# Substitutions in an antibody Fv against Cas2

The target is the CRISPR-associated endonuclease Cas2 from Pantoea.

Target sequence: MALYFVSYDLVKNKDYSKIIDELKRLGARRMLESYWCLTRPTSGESKNLRDHFKQFIDNDDRLVVSEVTDWAGFNMMDNPNNL

Starting heavy (HC) and light (LC) chains, each numbered sequentially: VH: DVQLQESGPSLVKPSQTLSLTCSVTGDPDIDAPRSWIRKFPGNRLEYMGYVYSDDSTHYNPSLKSRISITRDTSKNQYYLDLNSVTTEDTATYYCANYALDYWGQGTLVTVSA VL: DIVLTQSPATLSVTPGNSVSLSCRASQSIGYDLHWYQQKSHESPRLLIKAAYQLESGIPSRFSGSGSGTDFTLSINSVETEDFGMYFCQQNVNLRGTFGGGTKLEIK

Here is the predicted structure of the unmutated complex.
Amino acid sequence: MALYFVSYDLVKNKDYSKIIDELKRLGARRMLESYWCLTRPTSGESKNLRDHFKQFIDNDDRLVVSEVTDWAGFNMMDNPNNL
Amino acid sequence: DVQLQESGPSLVKPSQTLSLTCSVTGDPDIDAPRSWIRKFPGNRLEYMGYVYSDDSTHYNPSLKSRISITRDTSKNQYYLDLNSVTTEDTATYYCANYALDYWGQGTLVTVSA
Amino acid sequence: DIVLTQSPATLSVTPGNSVSLSCRASQSIGYDLHWYQQKSHESPRLLIKAAYQLESGIPSRFSGSGSGTDFTLSINSVETEDFGMYFCQQNVNLRGTFGGGTKLEIK
């Protein structure tokens, strides 16, 4: 299993509900308000995940998907161990 | 716990509008998007569409000219209107969450003269 | 639209045996494939999210595999409560579709 983090930054319309609902639909967990984690069986899925999630934000919004090999958190809402 | 319940007529005549209500209880997310799905005789499921918290919708293209999904947040209710029904619209109708993780019990609607 | 084809249409099994159910997509859907169970007179129940993720409260004898176009739901040591209909579902590009279903019945 490969671990991915998803982060977004909504610029004009700060209604996050569509991307949040889509992250939930795909079984992602919310580590921070705008920072989520999920897994896929294969590495190299960052581009595919970004292309998928950008459908749920506006053209002016920002989105990053990272494949993660090491993480550490403090006081998170949830964490990758619960995936 | 989230509960969804469909209500409406069980019999509708051809060419009329099928109108159903989904009542939601126990969901702290009052703006959660909801979906409508139907199951035909013969166990075929069809995803009909959903409505977001901003009232924007997404509909199955095969239904786009006939379907309307709306909501009333003050009542925590979601509505399905399907215009110009035929006997081929006879099905069990479900409401569900966008993620399809919670479903109502379903309501059978028969379209018959 | 993306067509999901499930096979077999009906699968007869003796409790205690293991089975595999197939779902094939008409084009690649990545991991956006979800499995549901529907028993008689009940609503569908989500079993597996995103091809692999076992839903909370679902027994560990259920597992999912595959990506792209070919997906499998496996039930290890079928129990009597497992009989019923099984459906796959995808929502790539916001155009959700269901497979035709597999009926799992007692042999």

All structures and binding effects described here are predicted by computation rather than measured in a laboratory.

## Step 1: Leucine in place of LC Asn91

What happens when this CDR-L3 amide becomes a hydrocarbon of similar size?

Predicted affinity is higher, and the variant becomes the incumbent, the design that later steps build on. Both side chains rest against target Arg25, but leucine may better suit the arginine's nonpolar stem. Elsewhere, HC Asp29 gains a salt bridge to target Lys24, while LC Tyr52 gains contacts with target Met1 and the Thr39 backbone.

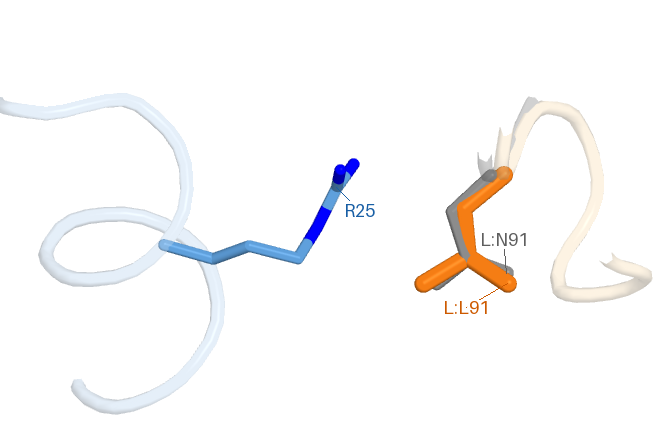
Leucine (orange) in place of LC Asn91 (gray), with target Arg25 (blue). Each close-up shows one of several predicted models, with close polar atoms joined by dashes; the description keeps to bonds found in a majority of the models.

## Step 2: Lysine in place of HC Tyr52

Can a flexible cation stand in for this CDR-H2 ring?

The predicted effect is strongly negative, so the incumbent stays. Tyrosine lies against target Lys18, whereas the variant cannot be placed reliably on the target. Losing the ring and bringing like charges together are both plausible causes.

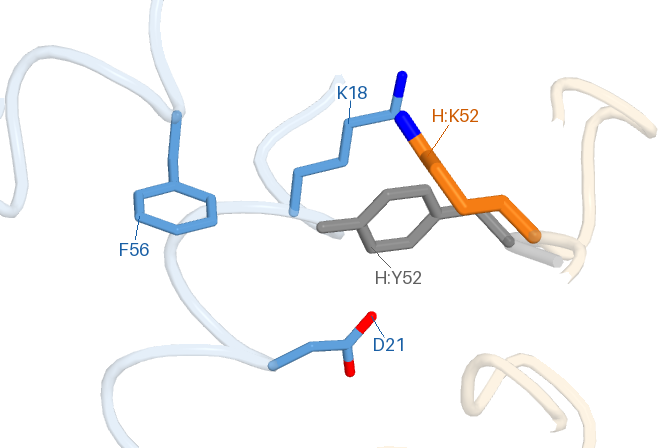
Lysine in place of HC Tyr52, overlaid on the earlier pose with target Lys18, Asp21 and Phe56.

## Step 3: Glycine in place of HC Pro33 and HC Ala99, phenylalanine in place of LC Tyr52

What comes of trimming CDR-H1, CDR-H3 and CDR-L2 together?

The predicted effect is positive, and all three substitutions are carried forward. HC Gly33 and Gly99 only graze target Asp21 and Arg25, respectively, where their predecessors packed. LC Phe52 gives up hydrogen bonding to target Thr39 but still covers Met1, Arg40 and Pro41.

HC Asp31 and the HC Ala32 backbone now meet target Asp21, while HC Asp29 leaves that like charge and loses its salt bridge. A more flexible CDR-H1 may fit better, though no single substitution can be credited.

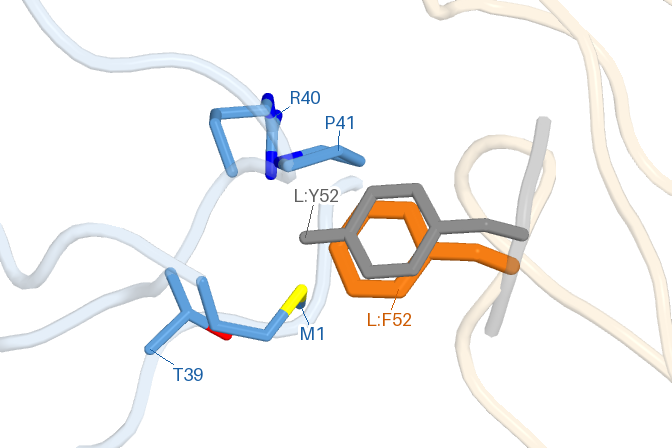
Phenylalanine in place of LC Tyr52, with target Met1, Thr39, Arg40 and Pro41.

## Step 4: Glycine in place of HC Ala32, lysine in place of HC Ser53, asparagine in place of LC Tyr31

How do smaller residues in CDR-H1 and CDR-L1 combine with a cation in CDR-H2?

Predicted affinity is lower, and the set is dropped. HC Gly32 keeps the backbone hydrogen bond to target Asp21, and HC Lys53 bonds to target Ser17. LC Asn31 trades tyrosine's hydrogen bond with target Thr42 for bonds to Arg40 and the Thr39 backbone, while LC Phe52 loses its packing against target Arg40 and Pro41. The new polar contacts may not repay the lost aromatic cover.

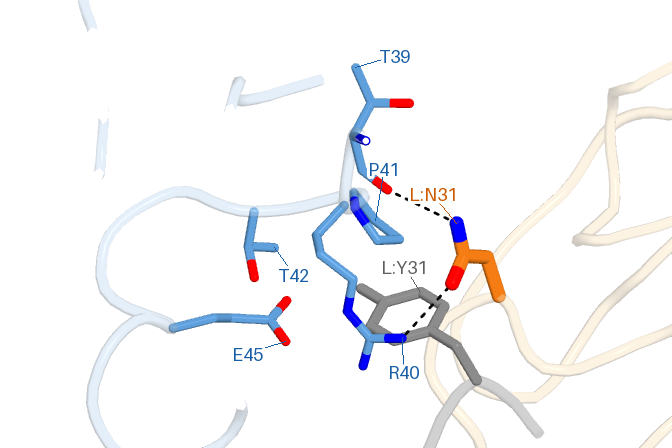
Asparagine in place of LC Tyr31, with target Thr39, Arg40, Pro41, Thr42 and Glu45.

## Step 5: Valine in place of LC Leu94

Does shortening this CDR-L3 side chain matter?

Predicted affinity is about the same, and leucine stays. Leucine sits against Phe56 on a target helix, which valine scarcely reaches. That particular packing seems to contribute little.

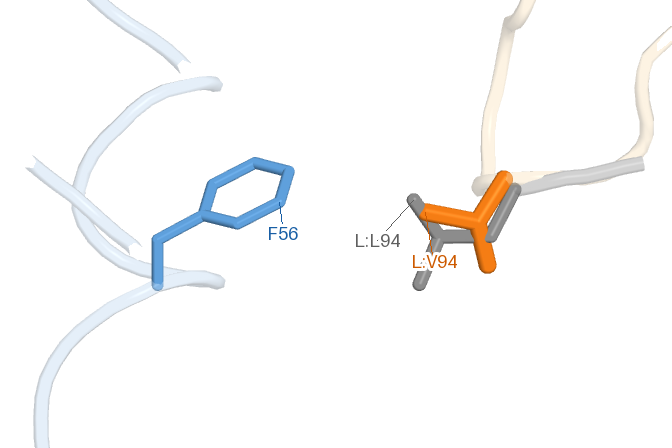
Valine in place of LC Leu94, with target Phe56.

## Step 6: Lysine in place of HC Asp29, histidine in place of LC Phe52, leucine in place of LC Gln53

What follows from reversing a CDR-H1 charge while reshaping CDR-L2?

The combination has a negative predicted effect and is set aside. HC residue 29 only brushes target Lys24 with either charge. LC His52 keeps contact with target Pro41 but loses Met1 and Arg40, and LC Leu53 touches target Gly27 without glutamine's hydrogen bond to its backbone. The CDR-L2 losses are the likelier explanation, though neither is isolated.

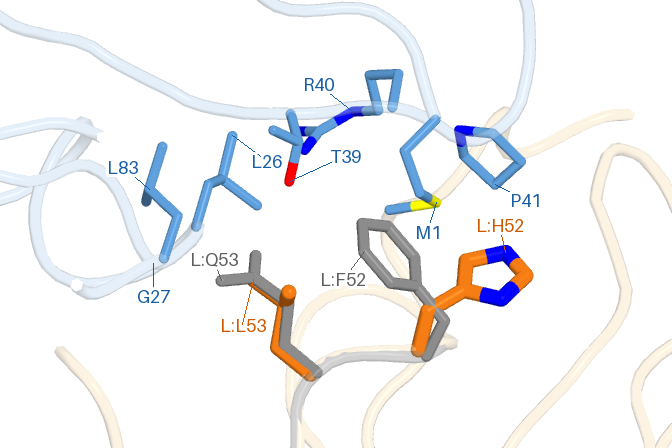
Histidine in place of LC Phe52 and leucine in place of LC Gln53, with target Met1, Leu26, Gly27, Thr39, Arg40, Pro41 and Leu83.

## Step 7: Tyrosine in place of LC His34

How does a larger ring fare at this CDR-L1 position?

Predicted affinity is much lower, so histidine remains. Tyrosine preserves histidine's hydrogen bonding to target Arg25, adding packing and a bond to its backbone. LC Gln53 meanwhile shifts from target Gly27 to the Leu26 backbone. These contacts do not explain so large a loss, although crowding is possible.

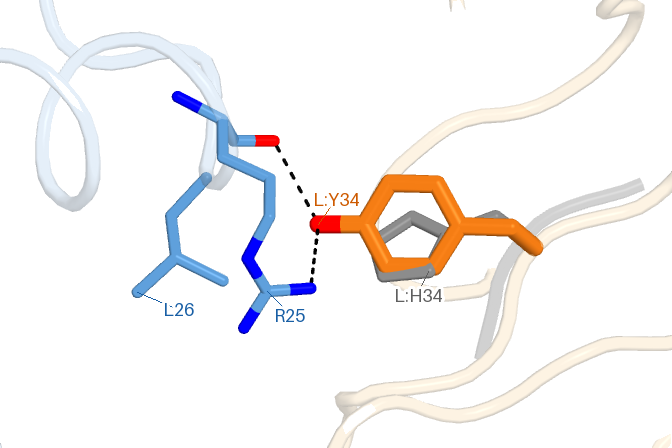
Tyrosine in place of LC His34, with target Arg25 and Leu26.

## Step 8: Arginine in place of HC Asp29, phenylalanine in place of HC Tyr98, tyrosine in place of LC Leu94

What is the net result of these substitutions in CDR-H1, CDR-H3 and CDR-L3?

The predicted effect is roughly neutral, and the incumbent stands. HC Arg29 reaches target Ser17 and Ile20 and forms a salt bridge with Asp21, though it lies near the positive Lys24. HC Phe98 loses the hydrogen bond to target Glu22, while LC Tyr94 maintains packing with target Phe56. Gains and losses may cancel.

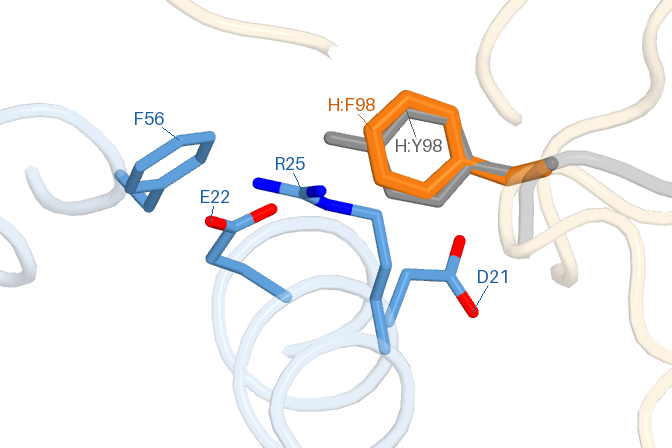
Phenylalanine in place of HC Tyr98, with target Asp21, Glu22, Arg25 and Phe56.

## Step 9: Serine in place of HC Gly33

What does a small polar side chain do here in CDR-H1?

Predicted affinity hardly moves, so glycine is kept. Serine hydrogen-bonds to target Asp21 through its backbone and side chain, and HC Ser53 bonds to target Ser17. However, HC Tyr52 loses its hydrogen bonds to those same residues, suggesting an exchange of partners with little net benefit.

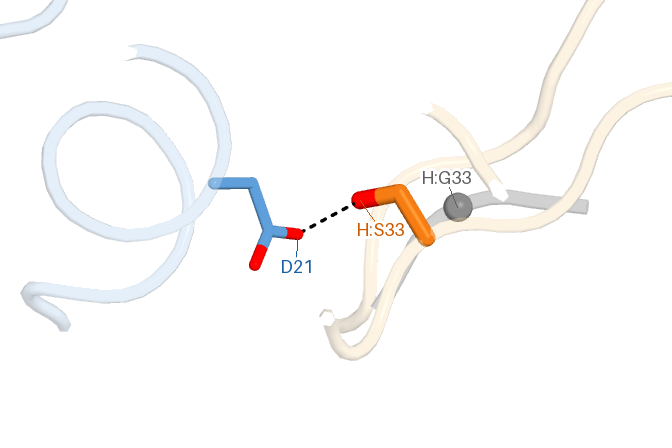
Serine in place of HC Gly33, with target Asp21.

## Step 10: Phenylalanine in place of HC Tyr98

What if removing this CDR-H3 hydroxyl is the only change?

On its own, the substitution has a negative predicted effect, and tyrosine stays. The ring still lies against target Asp21 and Arg25, but the hydrogen bond to Glu22 disappears. HC Tyr52 also loses contacts, yet the same losses accompany the neutral result in step 9, which points to the missing hydroxyl bond as the likely cost.

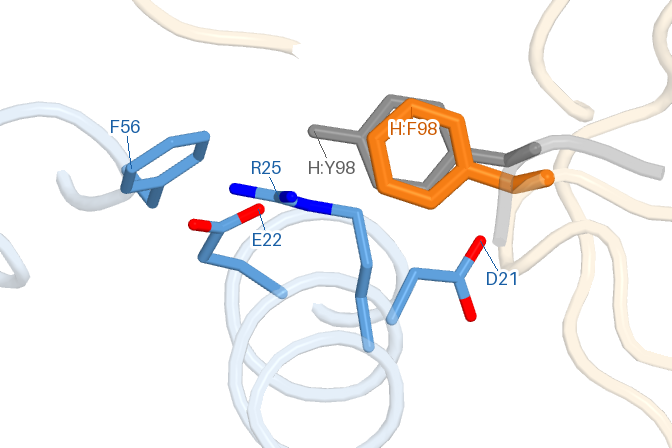
Phenylalanine in place of HC Tyr98, with target Asp21, Glu22, Arg25 and Phe56.

## Step 11: Lysine in place of LC Leu94

How does a long, charged side chain compare with leucine in CDR-L3?

Predicted affinity is higher, and lysine joins the incumbent. Like leucine, it rests against target Phe56, presumably through its hydrocarbon stem. Elsewhere, the HC Gly33 backbone gains a hydrogen bond to target Asp21, and HC Tyr52 loses its bond to the target Ser17 backbone. No new salt bridge appears, and the contacts leave the gain largely unexplained.

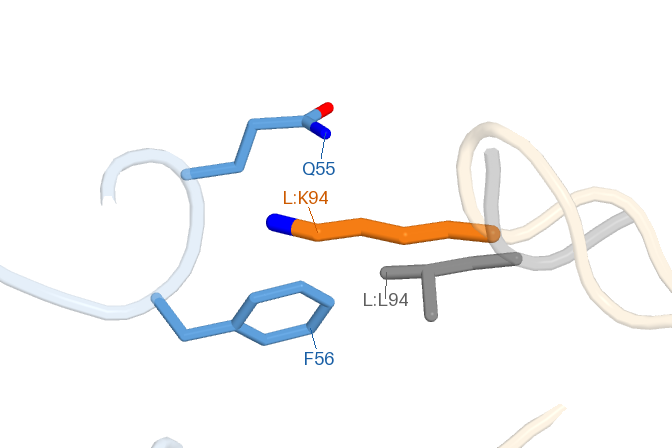
Lysine in place of LC Leu94, with target Gln55 and Phe56.

## Step 12: Asparagine in place of HC Asp54, tyrosine in place of HC Gly99, tryptophan in place of LC Tyr31

What happens when CDR-H2 sheds a charge while CDR-H3 and CDR-L1 grow bulkier?

The predicted effect is strongly negative, and none is retained. No dependable bound structure emerges, so only the old contacts offer clues. Asparagine cannot reproduce HC Asp54's salt bridge with target Lys18, tyrosine may crowd target Arg25, and tryptophan may disturb the fit at target Arg40, Pro41 and Thr42. Their shares cannot be separated.

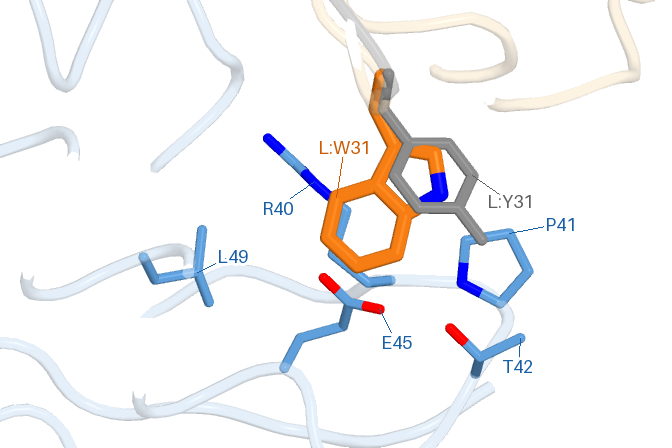
Tryptophan in place of LC Tyr31, overlaid on the earlier pose with target Arg40, Pro41, Thr42, Glu45 and Leu49.

## Step 13: Tyrosine in place of LC Phe52, leucine in place of LC Gln53 and LC Gly96

How does restoring a CDR-L2 hydroxyl work alongside leucines in CDR-L2 and CDR-L3?

Together they give lower predicted affinity, leaving the incumbent unchanged. LC Tyr52 bonds to the target Thr39 backbone but loses packing with Arg40. LC Leu53 forfeits glutamine's hold on target Gly27, and LC residue 96 makes no lasting target contact in either form. LC Leu53 also features in the decline at step 6, making it a suspect without proving it responsible.

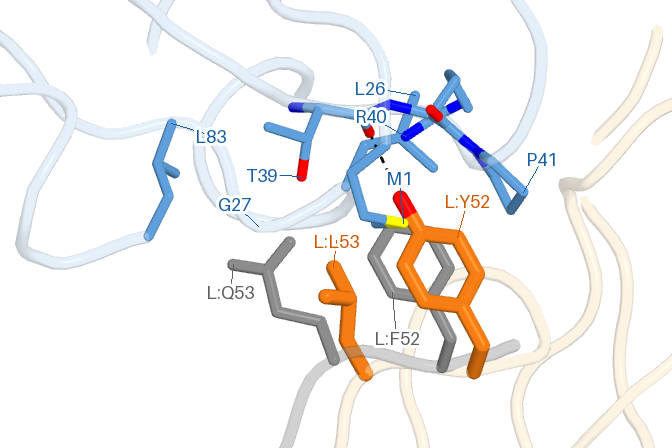
Tyrosine in place of LC Phe52 and leucine in place of LC Gln53, with target Met1, Leu26, Gly27, Thr39, Arg40, Pro41 and Leu83.

## Step 14: Aspartate in place of HC Tyr52 and HC Ser53, tryptophan in place of LC Phe52

What results from a more acidic CDR-H2 and a larger ring in CDR-L2?

Predicted affinity is far lower, and the variant is discarded. Its position on the target is uncertain. In the incumbent, HC Tyr52 lies against target Lys18 and Asp21 and hydrogen-bonds to the latter. The aspartates lack that ring and may repel target Asp21 and Asp15, while tryptophan may fit poorly beside target Met1, Arg40 and Pro41.

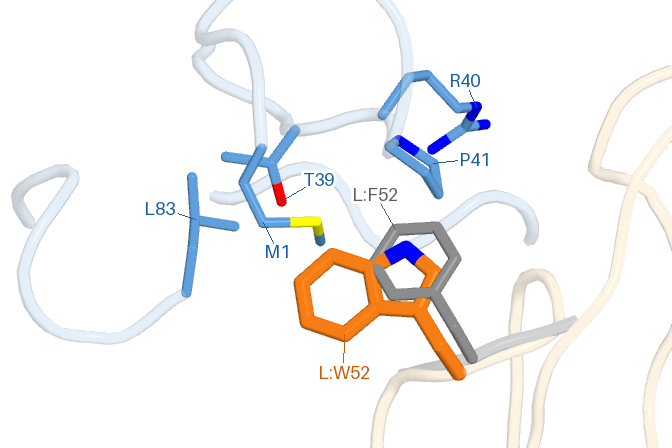
Tryptophan in place of LC Phe52, overlaid on the earlier pose with target Met1, Thr39, Arg40, Pro41 and Leu83.

## Step 15: Serine in place of HC Gly33

Does this CDR-H1 substitution behave differently with LC Lys94 present?

The predicted effect is again about neutral, and glycine remains. The backbone already hydrogen-bonds to target Asp21, and serine adds a side-chain bond. That bond may merely repay the cost of taking its partners out of water.

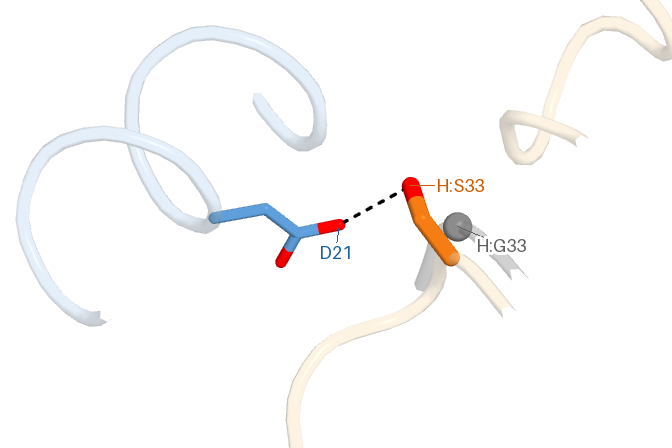
Serine in place of HC Gly33, with target Asp21.

## Step 16: Aspartate in place of HC Tyr98

How does a short acid compare with this CDR-H3 ring?

Predicted affinity is much lower, so the incumbent holds. Tyrosine spans target Asp21, Glu22 and Arg25, whereas the variant has no trustworthy binding arrangement. Aspartate could in principle pair with the arginine, but lost packing and repulsion from the neighboring acids probably dominate.

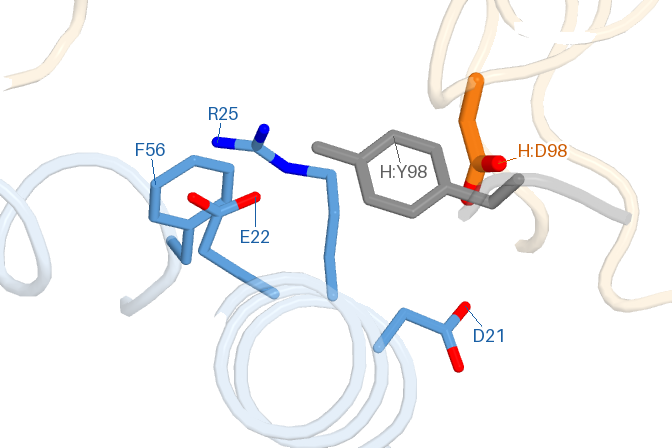
Aspartate in place of HC Tyr98, overlaid on the earlier pose with target Asp21, Glu22, Arg25 and Phe56.

## The final design and what the predictions favor

The best design is the incumbent from step 11, with far higher predicted affinity than the start. It carries HC Gly33 and Gly99 with LC Phe52, Leu91 and Lys94.

Final sequences: VH: DVQLQESGPSLVKPSQTLSLTCSVTGDPDIDAGRSWIRKFPGNRLEYMGYVYSDDSTHYNPSLKSRISITRDTSKNQYYLDLNSVTTEDTATYYCANYGLDYWGQGTLVTVSA VL: DIVLTQSPATLSVTPGNSVSLSCRASQSIGYDLHWYQQKSHESPRLLIKAAFQLESGIPSRFSGSGSGTDFTLSINSVETEDFGMYFCQQLVNKRGTFGGGTKLEIK

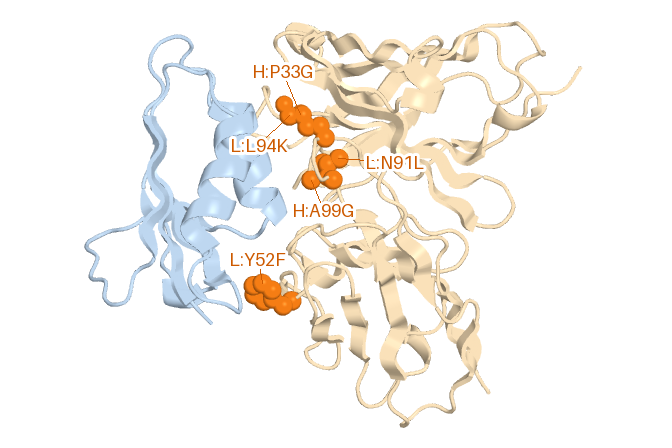
The final complex, with the target in pale blue, the binder in pale orange and side chains that differ from the start as orange spheres.

Along the target helix from Ser17 to Leu26, the predictions favor tyrosines at HC positions 52 and 98, combining ring packing with hydrogen bonds to target Asp21 and Glu22. Acidic HC Asp54 and polar HC Ser56 engage target Lys18. Target Arg25 is held by acidic LC Asp32, compact LC His34 and nonpolar LC Leu91. The glycines at HC positions 33 and 99 are favored as part of a group.

Beside the helix, the favored designs keep the rings of LC Tyr31 and Phe52 over target Arg40 and Pro41, and the amide of LC Gln53 at the target Gly27 backbone, though this evidence comes from combined substitutions. Near target Phe56, lysine is the preferred residue among those tried at LC position 94.

The predictions argue against lysine or aspartate at HC position 52, removing the hydroxyl or ring of HC Tyr98, and enlarging LC His34 to tyrosine. Extra hydrogen bonds alone are no assurance of higher predicted affinity.